# Shaping an antibody against a winged helix-turn-helix regulator

The target, a winged helix-turn-helix transcriptional regulator from Bacillales: MTCVNDKGQLSPTQRKLLEVIDNNSLSIEKISEQTGLPMFKVRSNLREMNQNGIILEQDGLYRINP

The starting antibody Fv: VH: QVQLQQPGTELVNPGASLKMSCKTSGYTFKDAKIHWVKQTPGQGLEWIGAIVLQSGTTSYSQKFKGKATLTTDTSSSTAYMQLSSLTSEDSAVYYCARSKLLSLGYWGQGTSVTVSS VL: QIVLTQSPSSLAVSVGEKVTLSCKSSQSLVKPNNNYIFIAWYQQKSGRSPKLLLHWNSNRDSGVPDRFTGSGSGTDFTLTISSVKAEDLAVYYCQQQHNGVSTFGGGTKLEIK

Co-folded model of the target and the binder:
């Protein structure tokens, strides 16, 4: 199940993840804590969004790709 | 709720410099940016530049390099813009805005600057 | 520098009509290996600060009515208001961001008959 549809719209899960890292860089653990989503769901969505260039990872911290 | 406080009105003499503030409410985030936008009647919105509150990293519109200087005071969560060598062409409303998902999602009320002889 | 050209510069419509506002970029806003297009739309009512309506091309900010939709790709972008209300009287601006630098379009003034 993709986090982004063919028109480039953010999925509800993807939007929730982006909102917690808005203006900040957070670890997977902190993102899971703040979103209430399980770690495996956070990890898989972050990997997908990182591969699509939506977010960046550095030293275990995730942020929105400017 | 994010709020941005700006002084309402500034009257200044030509040739002077003016440093205006933009105080953000509440919590300061590592990557939060404050953007500055100029609006003169009839010309719409012009982006001046942006500054990351915590790091002080700046970017500027080429037009405003040498005119505007952006700084921050992280202890008070305040961004500043200094305008140098003021002329009547600098008379405008100057907004600050804080980033929201990379967009300008939270806006101050604007500072109305009048440069008079 | 990327120039955004908005058209029309102004228009007047009746309540209930559909309105389409254009924003054209001097360069493609599509990045390599990134399906997302950063274009944002703002509403500014007379005497007020601008308000974010849409960002990331088609994503509404929270609290924005669903009658406001954004679309487009490459260089051509639109803001559509499906059924205009009296409170939609405003100037509408598009904005892009590229490599940390941003520009606004010149704006479209929407008047209600």
């Amino acid at each position: 199940m993709t986090c982004v549809n063919d028109k480039g719209q953010l999925s509800p899960t993807q939007r929730k993840l982006l909102e917690v890292i808005d203006n900040n860089s957070l670890s997977i653990e902190k993102i899971s804590e703040q979103t209430g989503l399980p770690m495996f769901k956070v990890r898989s969505n972050l990997r997908e969004m990182n591969q699509n260039g939506i977010i960046l990872e550095q030293d275990g911290l995730y942020r929105i790709n400017p | 709720q994010v709020q941005l406080q700006q002084p309402g009105t500034e009257l200044v003499n030509p040739g002077a410099s003016l440093k205006m503030s933009c105080k953000t409410s509440g919590y300061t985030f590592k990557d939060a940016k404050i953007h500055w936008v100029k609006q003169t009647p009839g010309q719409g919105l012009e982006w001046i530049g942006a500054i990351v509150l915590q790091s002080g990293t700046t970017s500027y519109s080429q037009k405003f390099k040498g005119k505007a200087t952006l700084t921050t005071d992280t202890s008070s969560s305040t961004a500043y813009m200094q305008l140098s060598s003021l002329t009547s062409e600098d008379s405008a409303v100057y907004y600050c805005a804080r980033s929201k998902l990379l967009s300008l999602g939270y806006w101050g009320q604007g500072t109305s600057v009048t440069v008079s002889s | 520098q990327i120039v955004l050209t908005q058209s029309p510069s102004s228009l007047a419509v009746s309540v209930g009509e559909k309105v389409t506002l254009s924003c054209k970029s001097s360069q493609s806003l599509v990045k390599p290996n990134n399906n997302y297009i950063f274009i944002a739309w703002y509403q500014q009512k007379s005497g007020r600060s601008p308000k974010l309506l849409l960002h990331w091309n088609s994503n509404r900010d929270s609290g924005v009515p669903d009658r406001f939709t954004g679309s487009g790709s490459g260089t051509d972008f639109t803001l559509t208001i499906s059924s205009v209300k009296a409170e939609d009287l405003a100037v509408y601006y598009c904005q892009q961001q590229h490599n940390g630098v941003s520009t606004f379009g010149g704006g479209t003034k929407l008047e209600i008959k």

The site includes helical target residues Arg15, Leu18 and Glu19, the loop from Asp22 to Ser25, strand residues Arg63 and Ile64, and loop residues Leu10 and Ile54. Initially, VH gathers around target Asn23, while VL covers Leu10 and Ile54. Numbering runs sequentially along each chain, and residues marked VH or VL belong to the antibody.

All structures and binding changes here come from computation, not laboratory measurement. Each round mutates the template, the best design so far, and is judged against it.

## Round 1

Q: VH Ala32 rests against target Asn23, which VH Arg98 only grazes. What follows from changing alanine 32 to tyrosine and arginine 98 to proline?

A: Predicted binding is about the same, and the template stays. VH Tyr32 still touches Asn23, while VH Pro98 has no lasting contact. Target Asn23 gains a hydrogen bond with VH Lys33 and loses one with VH Ser99, and VL Asn34 engages target Asn52. Gains and losses may cancel.

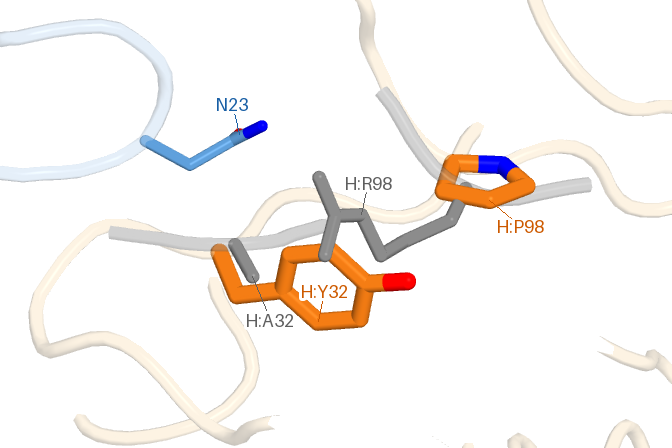
VH alanine 32 to tyrosine and arginine 98 to proline near target Asn23, with old side chains gray, new ones orange and target residues blue. Here and below, any dashes link polar atoms that lie close in one sampled model; the text goes by what most predictions agree on, which may be fewer bonds.

## Round 2

Q: VL Tyr36, in CDR-L1, lies against target Val4, Gly8, Leu10 and Ile54 and hydrogen-bonds to Gln14. What does tyrosine 36 to methionine do?

A: Predicted binding is weaker, so the mutation is dropped. The complex has no reliable modelled arrangement, leaving no contacts to interpret. A flexible methionine may define this surface poorly.

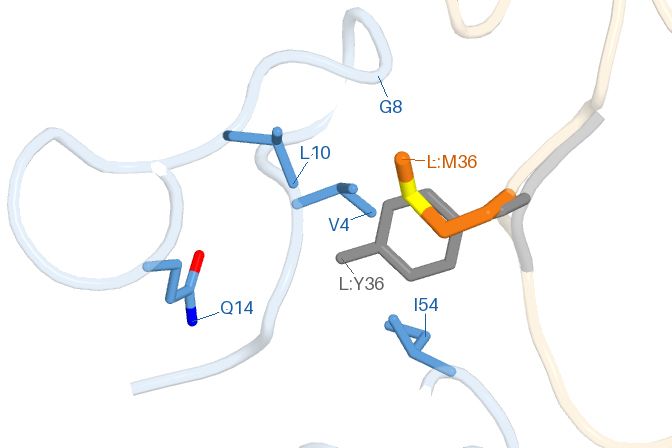
VL tyrosine 36 to methionine, with target Val4, Gly8, Leu10, Gln14 and Ile54.

## Round 3

Q: VL Lys31, also in CDR-L1, makes no consistent target contact. How does lysine 31 to methionine fare?

A: The template stands, with predicted binding essentially unchanged. Methionine finds no partner either, which probably explains why removing the charge matters little.

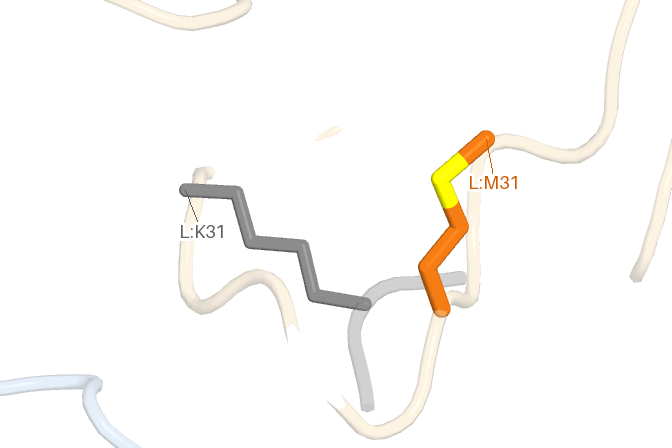
VL lysine 31 to methionine, with the old binder overlaid on the new pose and no target residue near enough to draw.

## Round 4

Q: VL Phe38, further along that loop, has no steady hold on the target. What comes of phenylalanine 38 to tyrosine?

A: Predicted binding is stronger, and this becomes the template. VL Tyr38 hydrogen-bonds to the backbone of target Asn65, and VL Asn34 to that of target Gly53. The added hydroxyl plausibly reaches a polar partner while the ring preserves the loop's shape.

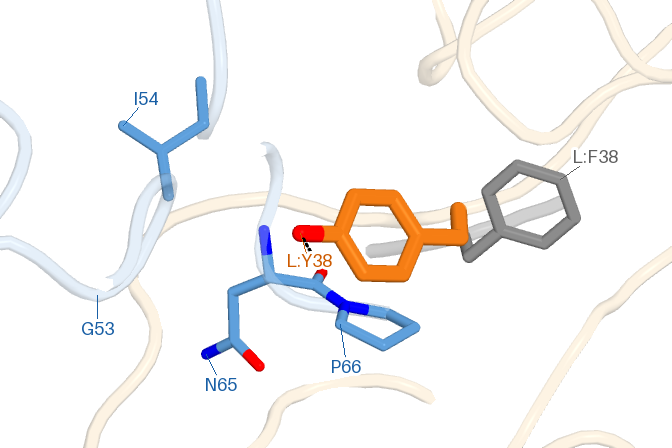
VL phenylalanine 38 to tyrosine, with target Gly53, Ile54, Asn65 and Pro66.

## Round 5

Q: VL Asn59, in CDR-L2, touches target Leu10. What happens with asparagine 59 to methionine?

A: Little changes in predicted binding, and the mutation is left behind. Methionine touches target Leu10 and Arg15, but VL Asn35 loses a hydrogen bond to target Asn52, and VL Tyr36 leaves target Gly8. These losses may offset the extra reach.

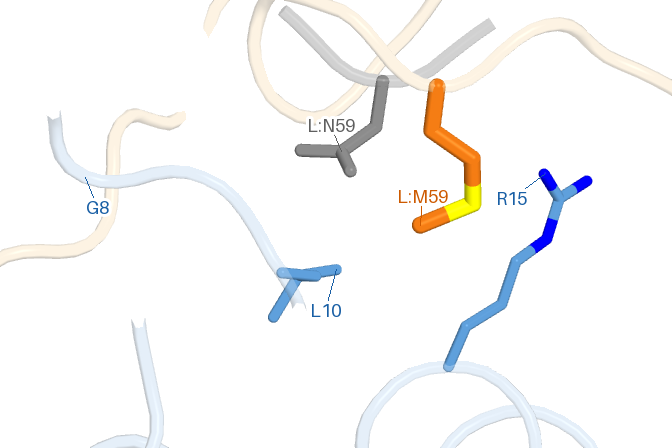
VL asparagine 59 to methionine, with target Gly8, Leu10 and Arg15.

## Round 6

Q: VL Trp56, in CDR-L2, sits against target Leu10, Leu18, Ile54 and Ile64. What is the effect of tryptophan 56 to arginine?

A: The result is weaker predicted binding, so tryptophan stays. Arginine retains only Ile54, and VL Asn59 also loses target Leu10. A narrow, charged side chain probably cannot cover this hydrophobic patch as the broad indole ring does.

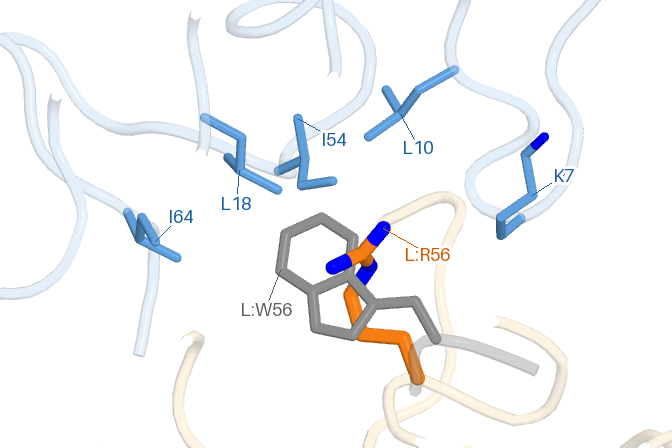
VL tryptophan 56 to arginine, with target Lys7, Leu10, Leu18, Ile54 and Ile64.

## Round 7

Q: In the current template, VL Tyr36 contacts target Gly8, Leu10 and Ile54. What about tyrosine 36 to isoleucine?

A: Predicted binding comes out stronger, and VL Ile36 joins VL Tyr38 in the template. Isoleucine touches only Ile54. VL Ser58 gains hydrogen bonds to the backbone of target Lys7 and Gly8, while VL Asn35 loses its bonds to target Asn52.

A compact, branched side chain may let the target's loop settle against CDR-L2. Methionine is floppier, though it was also tested without VL Tyr38.

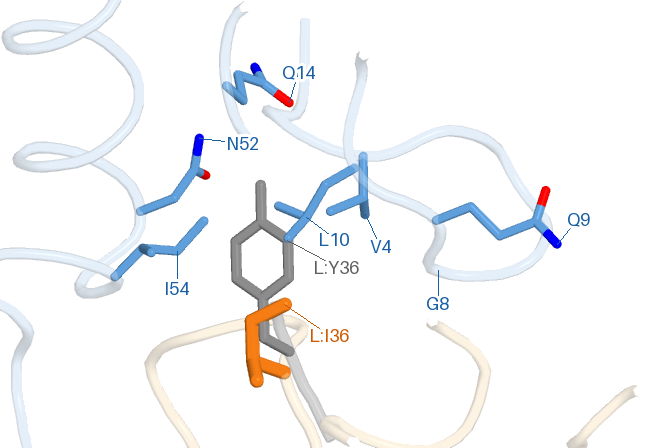
VL tyrosine 36 to isoleucine, with target Val4, Gly8, Gln9, Leu10, Gln14, Asn52 and Ile54.

## Round 8

Q: In CDR-H1, VH Asp31 forms a salt bridge with target Arg63 and a backbone hydrogen bond with Asn23, which VH Ala32 also touches. What do aspartate 31 to histidine and alanine 32 to leucine bring?

A: Predicted binding is far stronger, and both enter the template. Histidine gives up the salt bridge but keeps the backbone bond, lies against target Asn23, Asn24 and Arg63, and hydrogen-bonds to Ser25. Leucine touches Asn23, and VH Lys30 adds another backbone bond to it. A closer fit around this polar loop may outweigh the lost charge pair, but neither mutation can be credited alone.

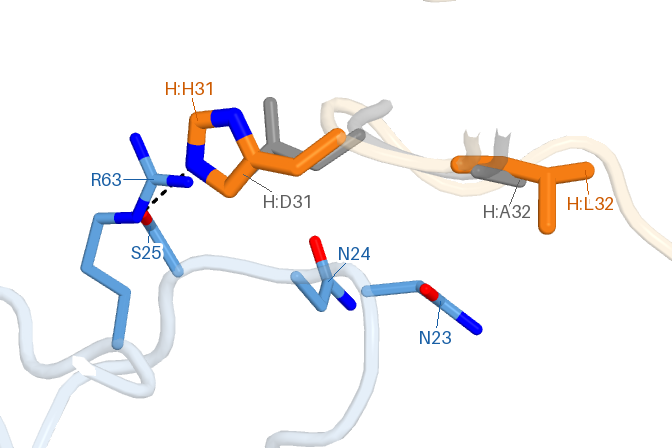
VH aspartate 31 to histidine and alanine 32 to leucine, with target Asn23, Asn24, Ser25 and Arg63.

## Round 9

Q: VL Asn59 now hydrogen-bonds to the backbone of target Gly8 and Leu10, besides touching Leu10. Where does asparagine 59 to glutamine lead?

A: With predicted binding level, the template is retained. The longer amide keeps the Leu10 contact but bonds to target Arg15 instead of the backbone, and VL Ser58 releases target Lys7. This looks like an exchange of comparable interactions.

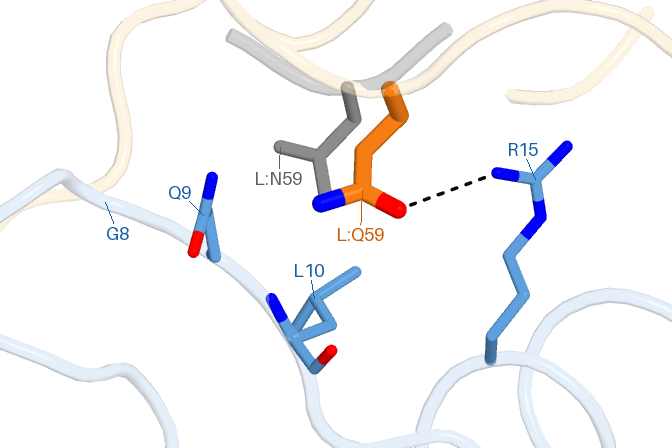
VL asparagine 59 to glutamine, with target Gly8, Gln9, Leu10 and Arg15.

## Round 10

Q: VH Leu32 nestles against target Asn23. How does leucine 32 to phenylalanine turn out?

A: Predicted binding is far weaker, and leucine remains. Phenylalanine scarcely reaches Asn23, VH Phe29 loses target Asn23 and Asn24, and VH Lys30 loses its backbone bond. New contacts from VH Lys33, VL Lys31 and VL Tyr38 do not compensate.

The ring may unseat CDR-H1. Tyrosine is tolerated in round 1, alongside VH Asp31 and Pro98, so any such effect probably depends on the neighbours.

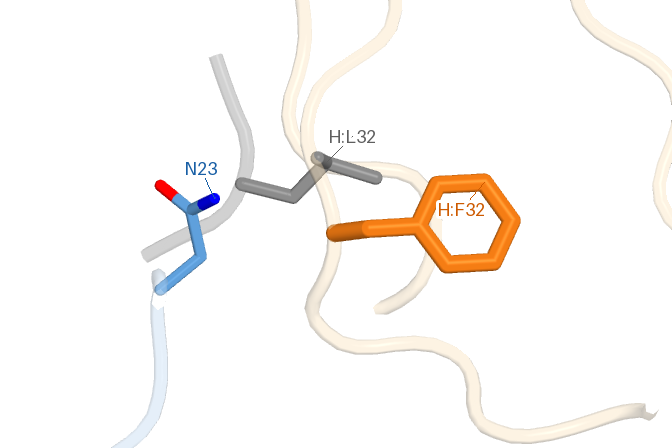
VH leucine 32 to phenylalanine, with target Asn23.

## Round 11

Q: VH Leu101, in CDR-H3, covers target Leu18, Glu19 and Asp22, with a backbone hydrogen bond to Asp22. VL Asn35 brushes target Thr2 and Val4. What follows from VH leucine 101 to lysine with VL asparagine 35 to isoleucine?

A: The pair gives much weaker predicted binding and is discarded. No dependable pose emerges. Despite the acidic residues nearby, losing leucine's hydrophobic contact is a plausible cause, though the VL mutation could also be responsible.

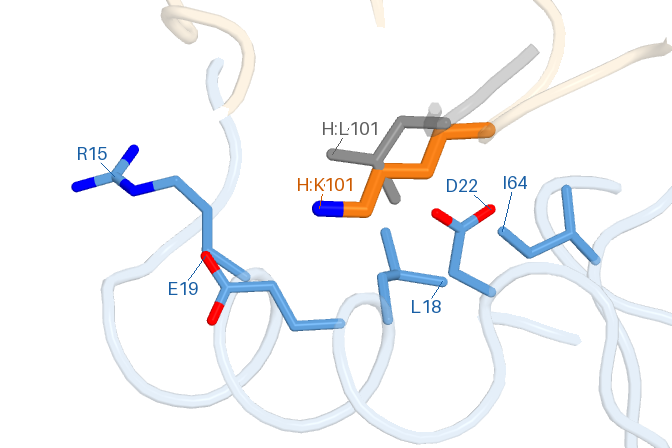
VH leucine 101 to lysine, with target Arg15, Leu18, Glu19, Asp22 and Ile64.

## Round 12

Q: VH Phe29 touches target Asn23 and Asn24, and VL Ser58 bonds to the backbone of target Lys7 and Gly8. What about VH phenylalanine 29 to tyrosine with VL serine 58 to proline?

A: Predicted binding holds steady, and neither is adopted. Tyrosine preserves the ring's contacts. Proline lies against target Lys7, Gly8 and Gln9, perhaps making up in surface fit for the lost hydrogen bonds.

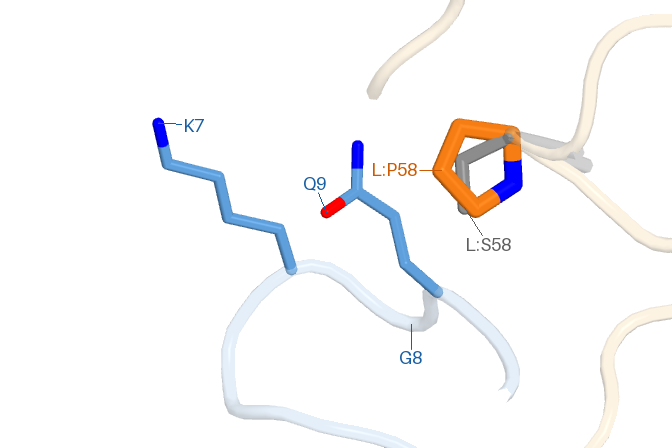
VL serine 58 to proline, with target Lys7, Gly8 and Gln9.

## Round 13

Q: VH Leu32 contacts target Asn23, while VL Asn59 bonds to target Gly8 and Leu10. What do VH leucine 32 to methionine and VL asparagine 59 to phenylalanine do?

A: There is no clear shift in predicted binding, so the template carries on. Methionine keeps Asn23, and phenylalanine touches Leu10 without the hydrogen bonds. VL Arg60 loses its bond to target Arg15, while VL Asn35 and Tyr38 regain bonds to target Asn52 and Asn65, respectively, possibly balancing the losses.

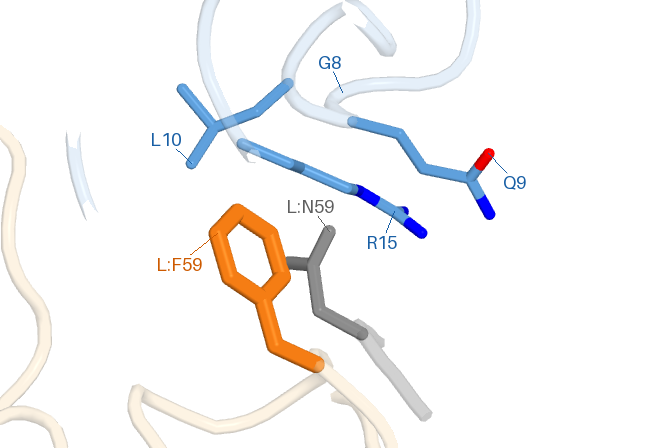
VL asparagine 59 to phenylalanine, with target Gly8, Gln9, Leu10 and Arg15.

## Round 14

Q: VH Lys100 skims target Asp22, and the backbone of VL Arg60 hydrogen-bonds to target Arg15. How do VH lysine 100 to threonine and VL arginine 60 to phenylalanine fare?

A: Predicted binding is much as before, and the template is kept. Threonine stays marginal. Phenylalanine spreads over target Leu10, Arg15, Leu18 and Glu19, and VL Ile36 and Asn59 gain contacts. However, the Arg15 bond disappears, as does that between VL Ser58 and target Lys7, perhaps cancelling the added surface.

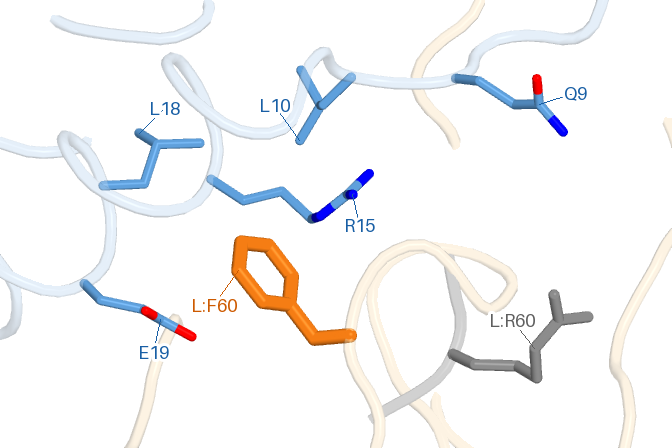
VL arginine 60 to phenylalanine, with target Gln9, Leu10, Arg15, Leu18 and Glu19.

## Round 15

Q: VH Lys30 shares a backbone hydrogen bond with target Asn23, which VH Leu32 touches. What comes of lysine 30 to glycine and leucine 32 to lysine?

A: Far weaker predicted binding leaves the template in place. VH Lys32 forms a salt bridge and a hydrogen bond with target Glu19, and VL Lys31 and Tyr38 gain bonds. But VH Gly30 loses contact, VH Phe29 leaves target Asn23 and Asn24, and VH His31 loses its backbone bond. Glycine's flexibility, lysine's pull toward Glu19, or both may displace the loop.

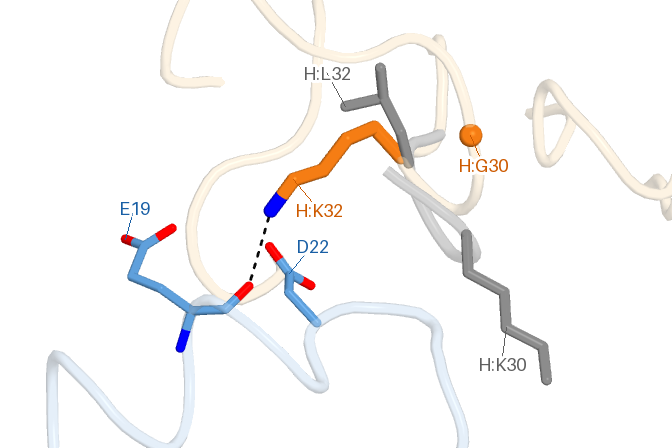
VH lysine 30 to glycine and leucine 32 to lysine, with target Glu19 and Asp22 and the old binder overlaid on the new pose.

## What the target wants

The best design comes from round 8 and carries VH His31 and Leu32 with VL Ile36 and Tyr38. Its modelled interface is confident, and its predicted binding is far stronger than at the start.

Its sequence: VH: QVQLQQPGTELVNPGASLKMSCKTSGYTFKHLKIHWVKQTPGQGLEWIGAIVLQSGTTSYSQKFKGKATLTTDTSSSTAYMQLSSLTSEDSAVYYCARSKLLSLGYWGQGTSVTVSS VL: QIVLTQSPSSLAVSVGEKVTLSCKSSQSLVKPNNNIIYIAWYQQKSGRSPKLLLHWNSNRDSGVPDRFTGSGSGTDFTLTISSVKAEDLAVYYCQQQHNGVSTFGGGTKLEIK

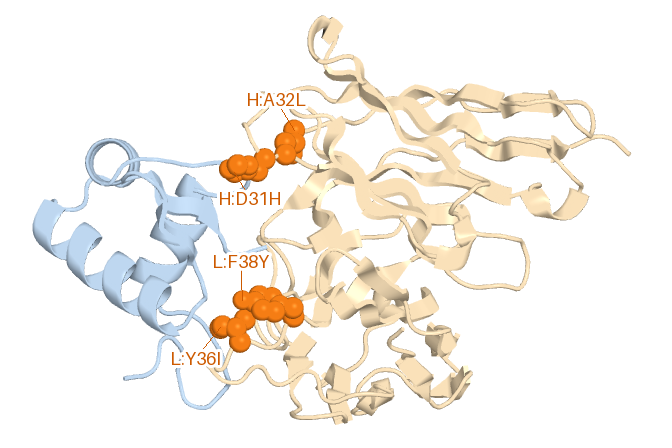
The whole final complex, with the target pale blue, the binder pale orange and side chains that differ from the start as orange spheres.

Around target Asn23, the predictions favor an aromatic ring at VH 29, backbone hydrogen bonds from VH 30, 31 and 99, and histidine at VH 31 paired with leucine, or perhaps methionine, at VH 32. They support keeping VH Leu101 against target Leu18, Glu19 and Asp22.

On the hydrophobic patch of target Leu10, Leu18, Ile54 and Ile64, they favor the broad ring of VL Trp56, with compact VL Ile36 beside it. Tyrosine is preferred at VL 38, although its bond to target Asn65 comes and goes and is absent from the final model. VL 58 to 60 are more permissive, trading hydrogen bonds for surface contact.

The predictions argue against arginine at VL 56, methionine at VL 36, phenylalanine at VH 32 in this setting, and the lysine-bearing pairs of rounds 11 and 15. Above all, they favor preserving the backbone grip on target Asn23, whose loss even a new salt bridge does not repay.